# A helical minibinder for a Phycisphaerae anti-sigma factor antagonist

The site on this anti-sigma factor antagonist from Phycisphaerae poses a problem of mixed chemistry. Its largely helical surface sets leucine, isoleucine and methionine beside polar and positively charged side chains, so a binder has to cover nonpolar groups without leaving buried polar ones unpaired. The structures and binding effects described here may be plausible, but all are computed and none is measured.

Target sequence: MSEETSVIKISEDGDVKKVAFSQPNIIDETTIHQIGKDVLALIDGFERPKLLISFHGVQHMSSAALGVLITCHNRVRVKNGQLYLCDISKQIFEIFKITKLNKMFQIVDTTDVAMKSFK

Starting binder, 80 residues: QRRRRIDRLDRDEFRMRAAVRLKLAVLAQFFRVERRLRRSGRRSRRRRRRILRQILRHVDKMFDYFDRQFDRAFERMEQQ

In silico complex, binder last:
Amino acid sequence: MSEETSVIKISEDGDVKKVAFSQPNIIDETTIHQIGKDVLALIDGFERPKLLISFHGVQHMSSAALGVLITCHNRVRVKNGQLYLCDISKQIFEIFKITKLNKMFQIVDTTDVAMKSFK
Amino acid sequence: QRRRRIDRLDRDEFRMRAAVRLKLAVLAQFFRVERRLRRSGRRSRRRRRRILRQILRHVDKMFDYFDRQFDRAFERMEQQ
Repeated sequence: MSEETSVIKISEDGDVKKVAFSQPNIIDETTIHQIGKDVLALIDGFERPKLLISFHGVQHMSSAALGVLITCHNRVRVKNGQLYLCDISKQIFEIFKITKLNKMFQIVDTTDVAMKSFK
Repeated sequence: QRRRRIDRLDRDEFRMRAAVRLKLAVLAQFFRVERRLRRSGRRSRRRRRRILRQILRHVDKMFDYFDRQFDRAFERMEQQ
């Protein structure tokens, strides 16, 4: 299996790096650890990274997965980059509100809105 | 300056991950209890959910308090 795992798909749109999930349940800790390594490597590869993470199709996330997002947020901030999250379902957004992560992350509805938000 | 910013971000990250983990553990336990109490009435379910919200708010206040205490200690060390 390649470093582009079956769990995430990485693509580019201009200077924006886009991460999408290939599976609806982001729960398995081994898988989450690998996702973290892959996304952090992506972030570390650029000065001032522009990163978009789409949650299209994601139905469940664990605390470990949310923890990886927090780490990605901090890493992007240290590098003076920009991180947007999009396509978050109502169920997942409730998790963000309960954990107050909705106040930390820049969350927009869709990929199109996110692309207009990057500077 | 840059090193201090990174050290502070590491502490903030640790606290946030701990708060998230605790809140989701509380939520998971709440739903486990809800499943066991299938025959409870609507008033009982509303009360339990109200209590859940209060517990989650208390968790937030606890981490906010610790965050303020760490900031004060850090500021005193900087003045030395």

At the start, the binder meets the target mainly through its first helix, while Asp60 on its second helix forms a salt bridge with target Lys100. Each trial mutates the best design so far, called the current lead, and is compared with it. Only mutations from favorable trials are carried forward.

1. The pair p.Arg5Trp + p.Glu13Ser is computed to be unfavorable. Binder Arg5 has no steady target contact, whereas Glu13 hydrogen-bonds to target Thr71 and Asn74. Serine is probably too short to reach both, although the variant has no reliable pose in which to check this.

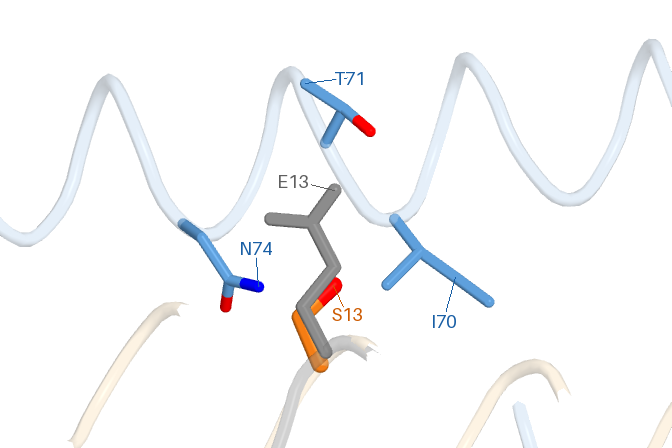
Close-up of p.Glu13Ser overlaid on the current lead's pose, with the old side chain gray, the new one orange and target Ile70, Thr71 and Asn74 blue. Only one of the repeated predictions is pictured each time, with dashes for its possible hydrogen bonds; a bond that most other predictions lack is treated as absent in the text.

2. For p.Arg17Ala + p.Arg21Glu + p.Leu24Val + p.Leu27Met, the computed effect is unfavorable. Binder Arg17 hydrogen-bonds to target Thr71 and the Gly67 backbone, which an alanine side chain cannot do. Binder Leu24 rests against target Ser63 and Thr99, and Leu27 against target Ile98. The new contacts are uncertain, but lost hydrogen bonds and altered packing could both contribute.

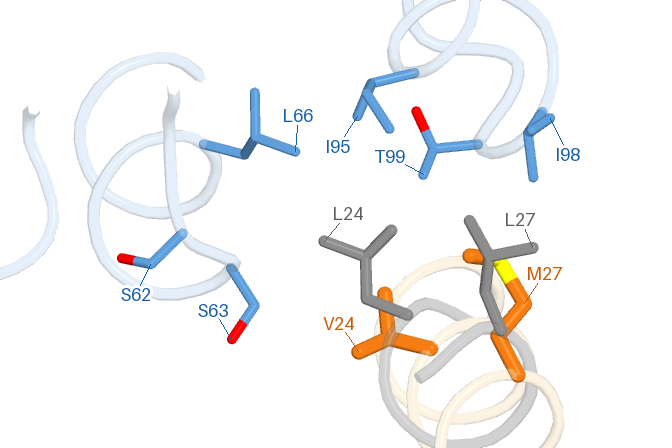
Mutations p.Leu24Val + p.Leu27Met, overlaid near target Ser63, Ile98 and Thr99.

3. Combining p.Arg21Met + p.Lys23Ala is computed to be unfavorable. Binder Arg21 only grazes target Ser63, while Lys23 lies against target Thr99 and hydrogen-bonds to the Ile98 backbone. Alanine would probably give up both interactions, though the variant cannot be placed with confidence.

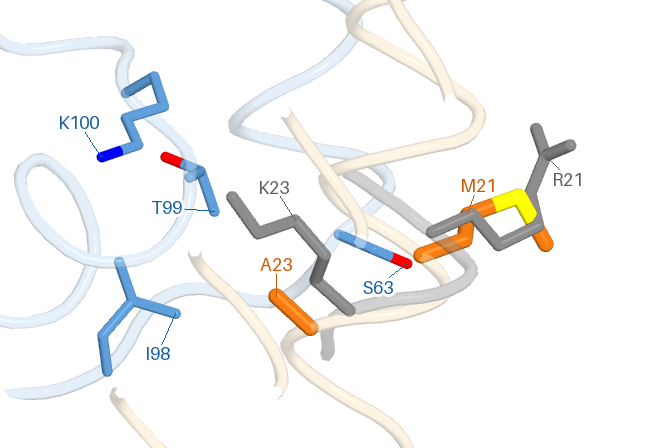
Mutations p.Arg21Met + p.Lys23Ala beside target Ser63, Ile98, Thr99 and Lys100.

4. The set p.Glu13Met + p.Arg17Met + p.Leu24Phe + p.Leu27Tyr is computed to be unfavorable. The methionines remove both of the binder's hydrogen-bond partners for target Thr71, and the aromatic rings may crowd the space that the leucines occupy. Without a dependable pose, neither explanation can be singled out.

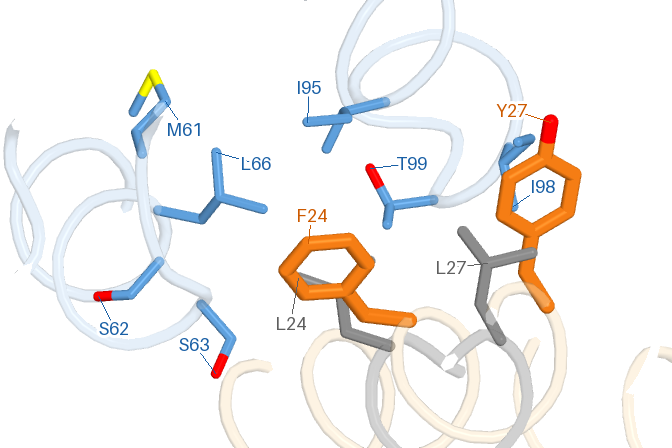
Mutations p.Leu24Phe + p.Leu27Tyr near target Ser63, Leu66, Ile98 and Thr99.

5. With p.Asp7Ala + p.Glu13Ala, the computed result is strongly unfavorable. The variant's placement is unresolved. Since binder Asp7 makes no lasting contact, the likelier cause is loss of the Glu13 hydrogen bonds to target Thr71 and Asn74.

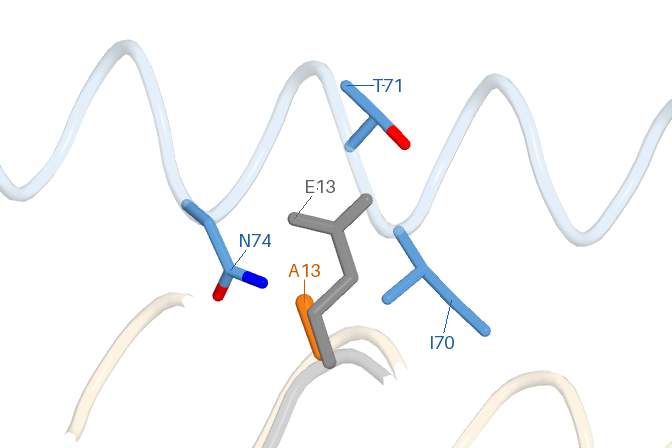
Mutation p.Glu13Ala, overlaid beside target Ile70, Thr71 and Asn74.

6. Together, p.Glu13Ser + p.Leu24Tyr are computed to be unfavorable. Serine again removes the binder carboxylate that spans target Thr71 and Asn74, and tyrosine may be too bulky beside target Ser63 and Thr99. Both are inferences from the old contacts, as no clear pose emerges.

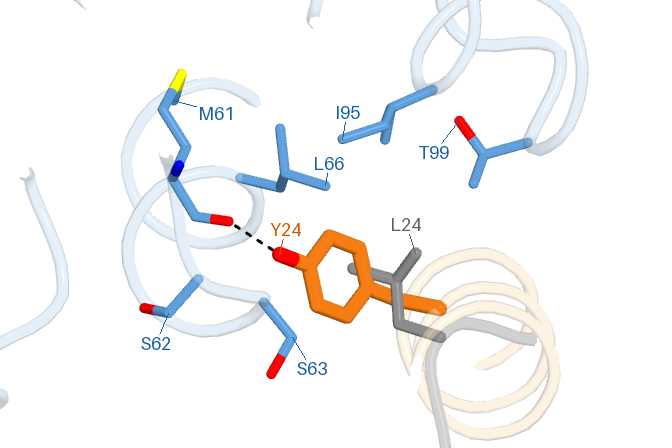
Mutation p.Leu24Tyr among target Ser63, Leu66, Ile95 and Thr99.

7. The combination p.Ile6Phe + p.Leu9Tyr + p.Glu13Asp + p.Lys23Pro is computed to be strongly unfavorable. Binder Leu9 only brushes target Asn74 and Val78, and Ile6 has no steady partner. Aspartate keeps the charge of Glu13 with less reach, while proline lacks the backbone NH that a helix needs. A distorted first helix is plausible, but the bound arrangement is uncertain.

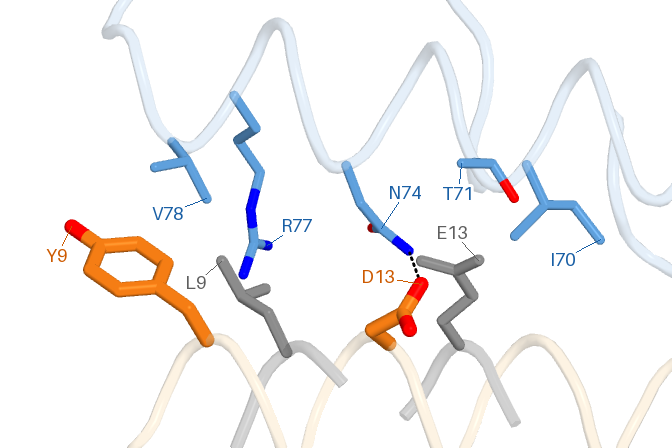
Mutations p.Leu9Tyr + p.Glu13Asp near target Thr71, Asn74 and Val78.

8. For p.Arg5Val + p.Ile6Val + p.Arg17Gln + p.Arg21Tyr, the outcome is computed to be unfavorable. Of these binder residues, only Arg17 is firmly engaged, at target Gly67 and Thr71. Glutamine can donate hydrogen bonds but may be too short to make these; the variant's own contacts are undetermined.

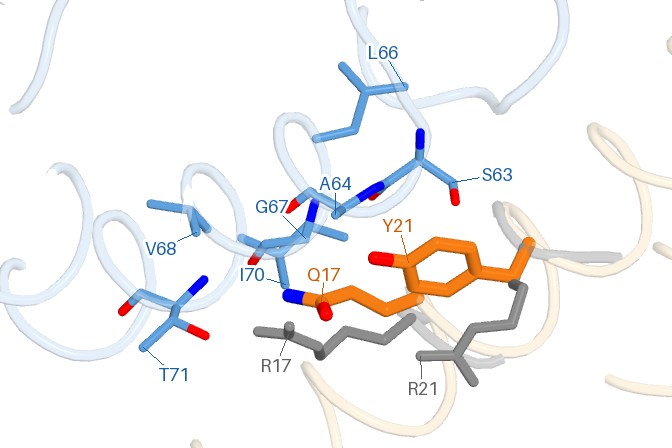
Mutations p.Arg17Gln + p.Arg21Tyr, overlaid near target Ser63, Gly67 and Thr71.

9. Introducing p.Arg21Asn + p.Lys23Glu is computed to be strongly unfavorable. Unlike binder Lys23, glutamate cannot donate a side-chain hydrogen bond to the target Ile98 backbone. No trustworthy pose results, but a carboxylate against target Thr99 may lose water without gaining a partner.

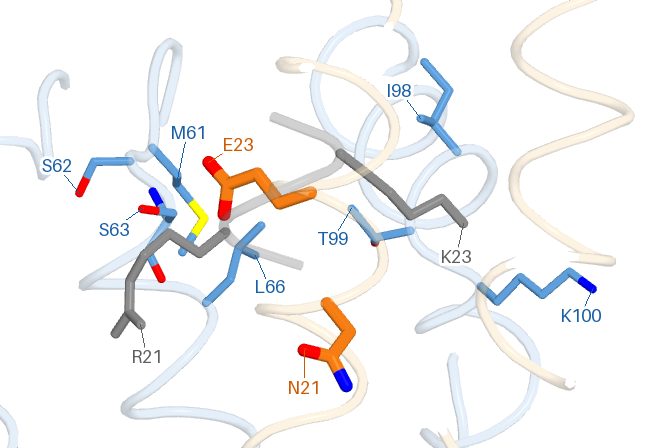
Mutations p.Arg21Asn + p.Lys23Glu, overlaid near target Ser63, Ile98 and Thr99.

10. The set p.Lys23Met + p.Phe31Trp + p.Asp67Gly + p.Met77Tyr is computed to be favorable, and all four mutations enter the current lead. Binder Met23 keeps the packing against target Thr99 but gives up lysine's hydrogen bond. Where Met77 had no steady contact, binder Tyr77 lies against target Asn74 and Arg77, hydrogen-bonding to the former and making a backbone hydrogen bond with the latter. Tyrosine suits such a polar edge because it offers both a flat ring and a hydroxyl. Binder Trp31 has no steady contact, and Gly67 only skims target Lys100.

The pose also shifts, bringing binder Phe63 onto target Ile98 and binder Phe70 onto target Lys100 and Leu101. The binder loses its Asp60 salt bridge and the contact of Met16 with target Ile70. Broader engagement of the second helix probably outweighs these losses, though no single mutation can be credited.

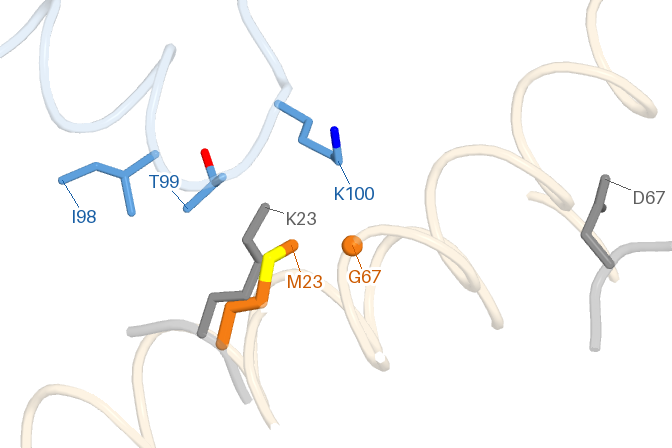
Mutations p.Lys23Met + p.Asp67Gly beside target Ile98, Thr99 and Lys100.

11. With p.Met16Ser + p.Tyr77Phe, the effect is computed to be strongly unfavorable. Serine probably forfeits the packing of binder Met16 on target Met104, and phenylalanine lacks the hydroxyl available to bond with target Asn74. Either loss could matter, and the variant has no well-defined pose.

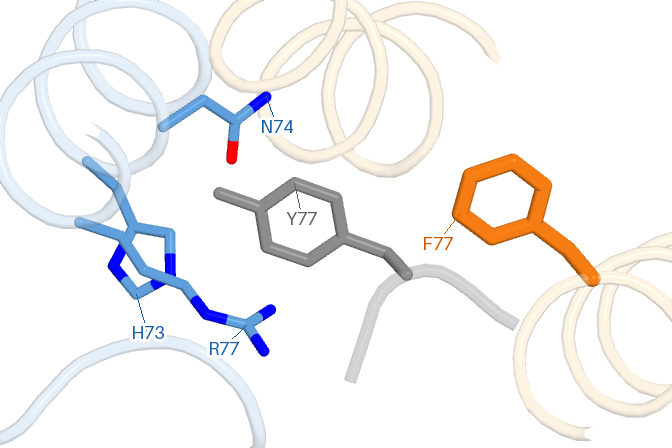
Mutation p.Tyr77Phe, overlaid beside target His73, Asn74 and Arg77.

12. Applying p.Met16Leu + p.Leu24Ala + p.Phe63Met + p.Phe74Met is computed to be strongly unfavorable. All four original side chains lie against the target, with binder Phe74 covering target Lys103 and Met104. The replacements remain nonpolar, which suggests that size and shape matter too, although their contacts cannot be assigned.

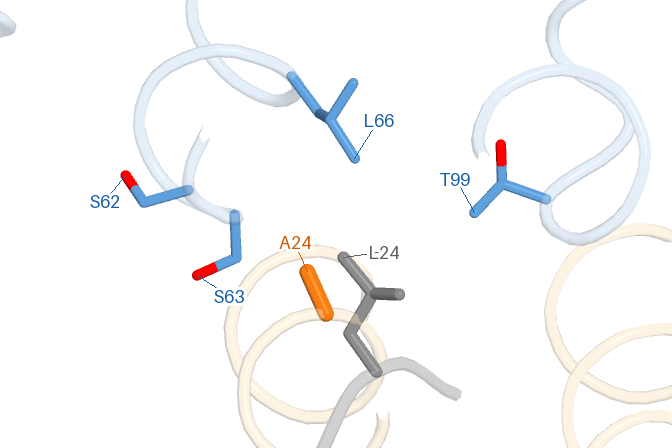
Mutation p.Leu24Ala near target Ser63, Leu66 and Thr99.

13. For p.Glu13Asp + p.Phe70Arg + p.Phe74His + p.Tyr77Trp, the computed change is strongly unfavorable. Judging from the current lead, since the variant's pose is doubtful, arginine would bring positive charge to target Lys100 and histidine would offer target Met104 less nonpolar surface. The other two mutations alter binder residues that hydrogen-bond to target Asn74.

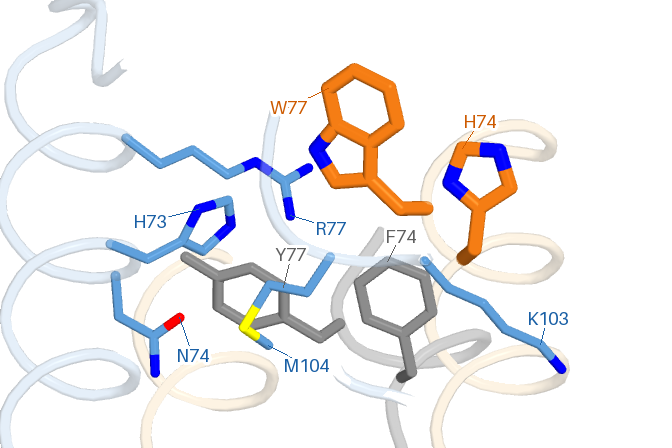
Mutations p.Phe74His + p.Tyr77Trp, overlaid near target Asn74, Arg77, Lys103 and Met104.

14. The pair p.Leu24Arg + p.Tyr77His is computed to be strongly unfavorable. Arginine puts a charge where binder Leu24 fits against target Ser63 and Thr99, and histidine may not match tyrosine's reach to target Asn74. No reliable structure distinguishes these possibilities.

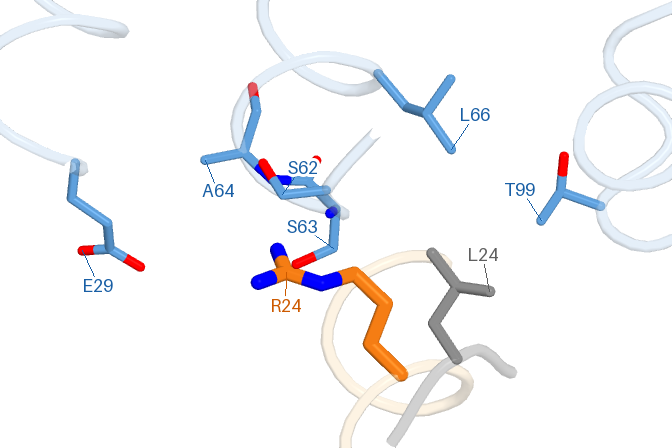
Mutation p.Leu24Arg, overlaid among target Glu29, Ser63, Leu66 and Thr99.

15. Taken together, p.Met23Phe + p.Phe70Tyr + p.Tyr77Trp + p.Glu78Arg are computed to be strongly unfavorable. Three packing side chains grow, and the salt bridge from binder Glu78 to target Arg77 gives way to a like charge. Crowding and repulsion are both possible, but the new geometry is unsettled.

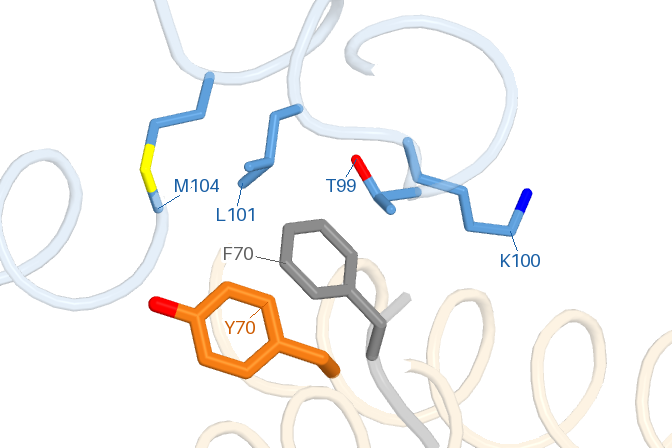
Mutation p.Phe70Tyr, overlaid near target Thr99, Lys100, Leu101 and Met104.

16. With p.Glu78Asn + p.Gln80Ala, the result is computed to be strongly favorable, and both mutations join the current lead. Binder Asn78 loses the salt bridge to target Arg77 but keeps the backbone hydrogen bond. Terminal Ala80 adds a backbone hydrogen bond to the same arginine, which Gln80 scarcely touched.

Elsewhere, binder Ile6 now meets target Val78, Asp10 hydrogen-bonds to target Asn74, and Met16 regains target Ile70, while binder Tyr77 loses its hydrogen bond to the Asn74 side chain. The altered tail may let both helices settle better, though the local contacts alone do not explain so large a gain.

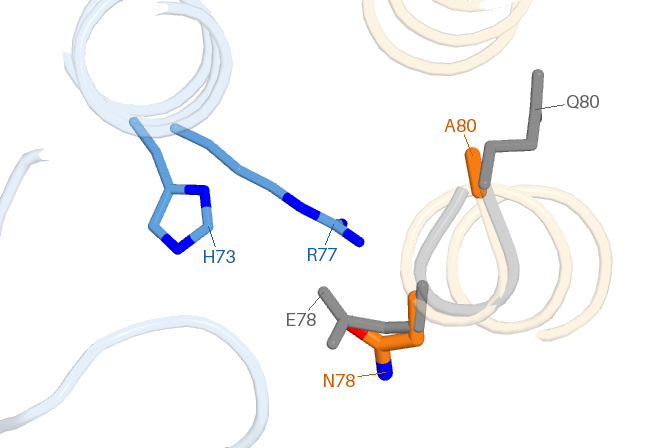
Mutations p.Glu78Asn + p.Gln80Ala beside target His73 and Arg77.

17. Combining p.Met23Gln + p.Leu27Ile is computed to be strongly unfavorable. Binder Met23 and Leu27 cover target Thr99 and Ile98, respectively. A polar amide and a beta-branched side chain may fit this patch less well, but there is no convincing pose to confirm it.

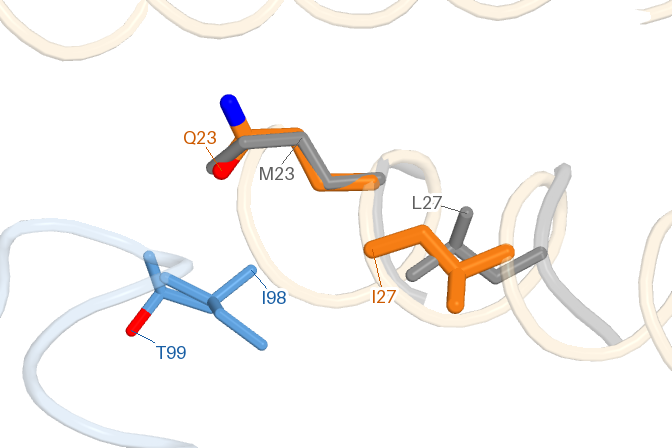
Mutations p.Met23Gln + p.Leu27Ile beside target Ile98 and Thr99.

The best design overall comes from trial 16 and is computed to be far more favorable than the start, with a confidently predicted interface. It carries p.Lys23Met + p.Phe31Trp + p.Asp67Gly + p.Met77Tyr + p.Glu78Asn + p.Gln80Ala.

Final sequence: QRRRRIDRLDRDEFRMRAAVRLMLAVLAQFWRVERRLRRSGRRSRRRRRRILRQILRHVDKMFDYFGRQFDRAFERYNQA

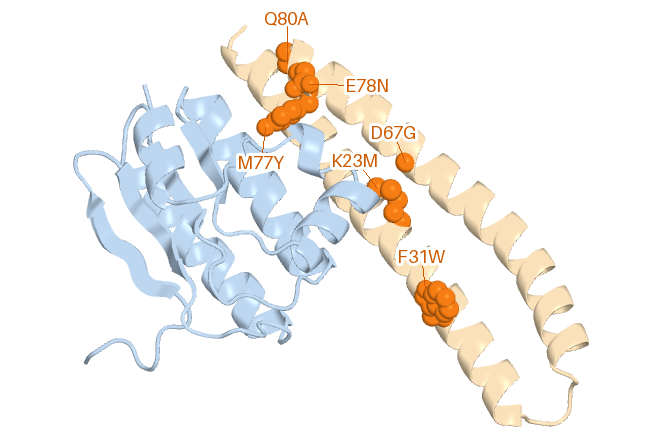
The whole final complex, with the target pale blue, the binder pale orange and side chains that differ from the start as orange spheres.

The predictions favor a binder that engages this target with both helices. Because every trial changes several residues, preferences at single positions are inferences. On the first helix, they favor long polar side chains at Glu13 and Arg17, which reach target Gly67, Thr71 and Asn74. Nonpolar Met16, Val20, Met23, Leu24 and Leu27 cover the adjoining target surface, including Ile70, Ile98, Thr99 and Met104.

On the second helix, the predictions favor Phe63, Phe70 and Phe74 along the target stretch from Ile98 to Met104, with binder Asp71 pairing with target Lys100 and Lys103. Binder Tyr77 supplies packing and hydrogen bonds around target His73 and Asn74. Neutral Asn78 and Ala80 hold target Arg77 through backbone hydrogen bonds, with no salt bridge needed. The predictions argue against shortening binder Glu13 or Arg17, resizing the packing residues or giving them charge, placing proline within the first helix, and replacing Tyr77 with another aromatic residue.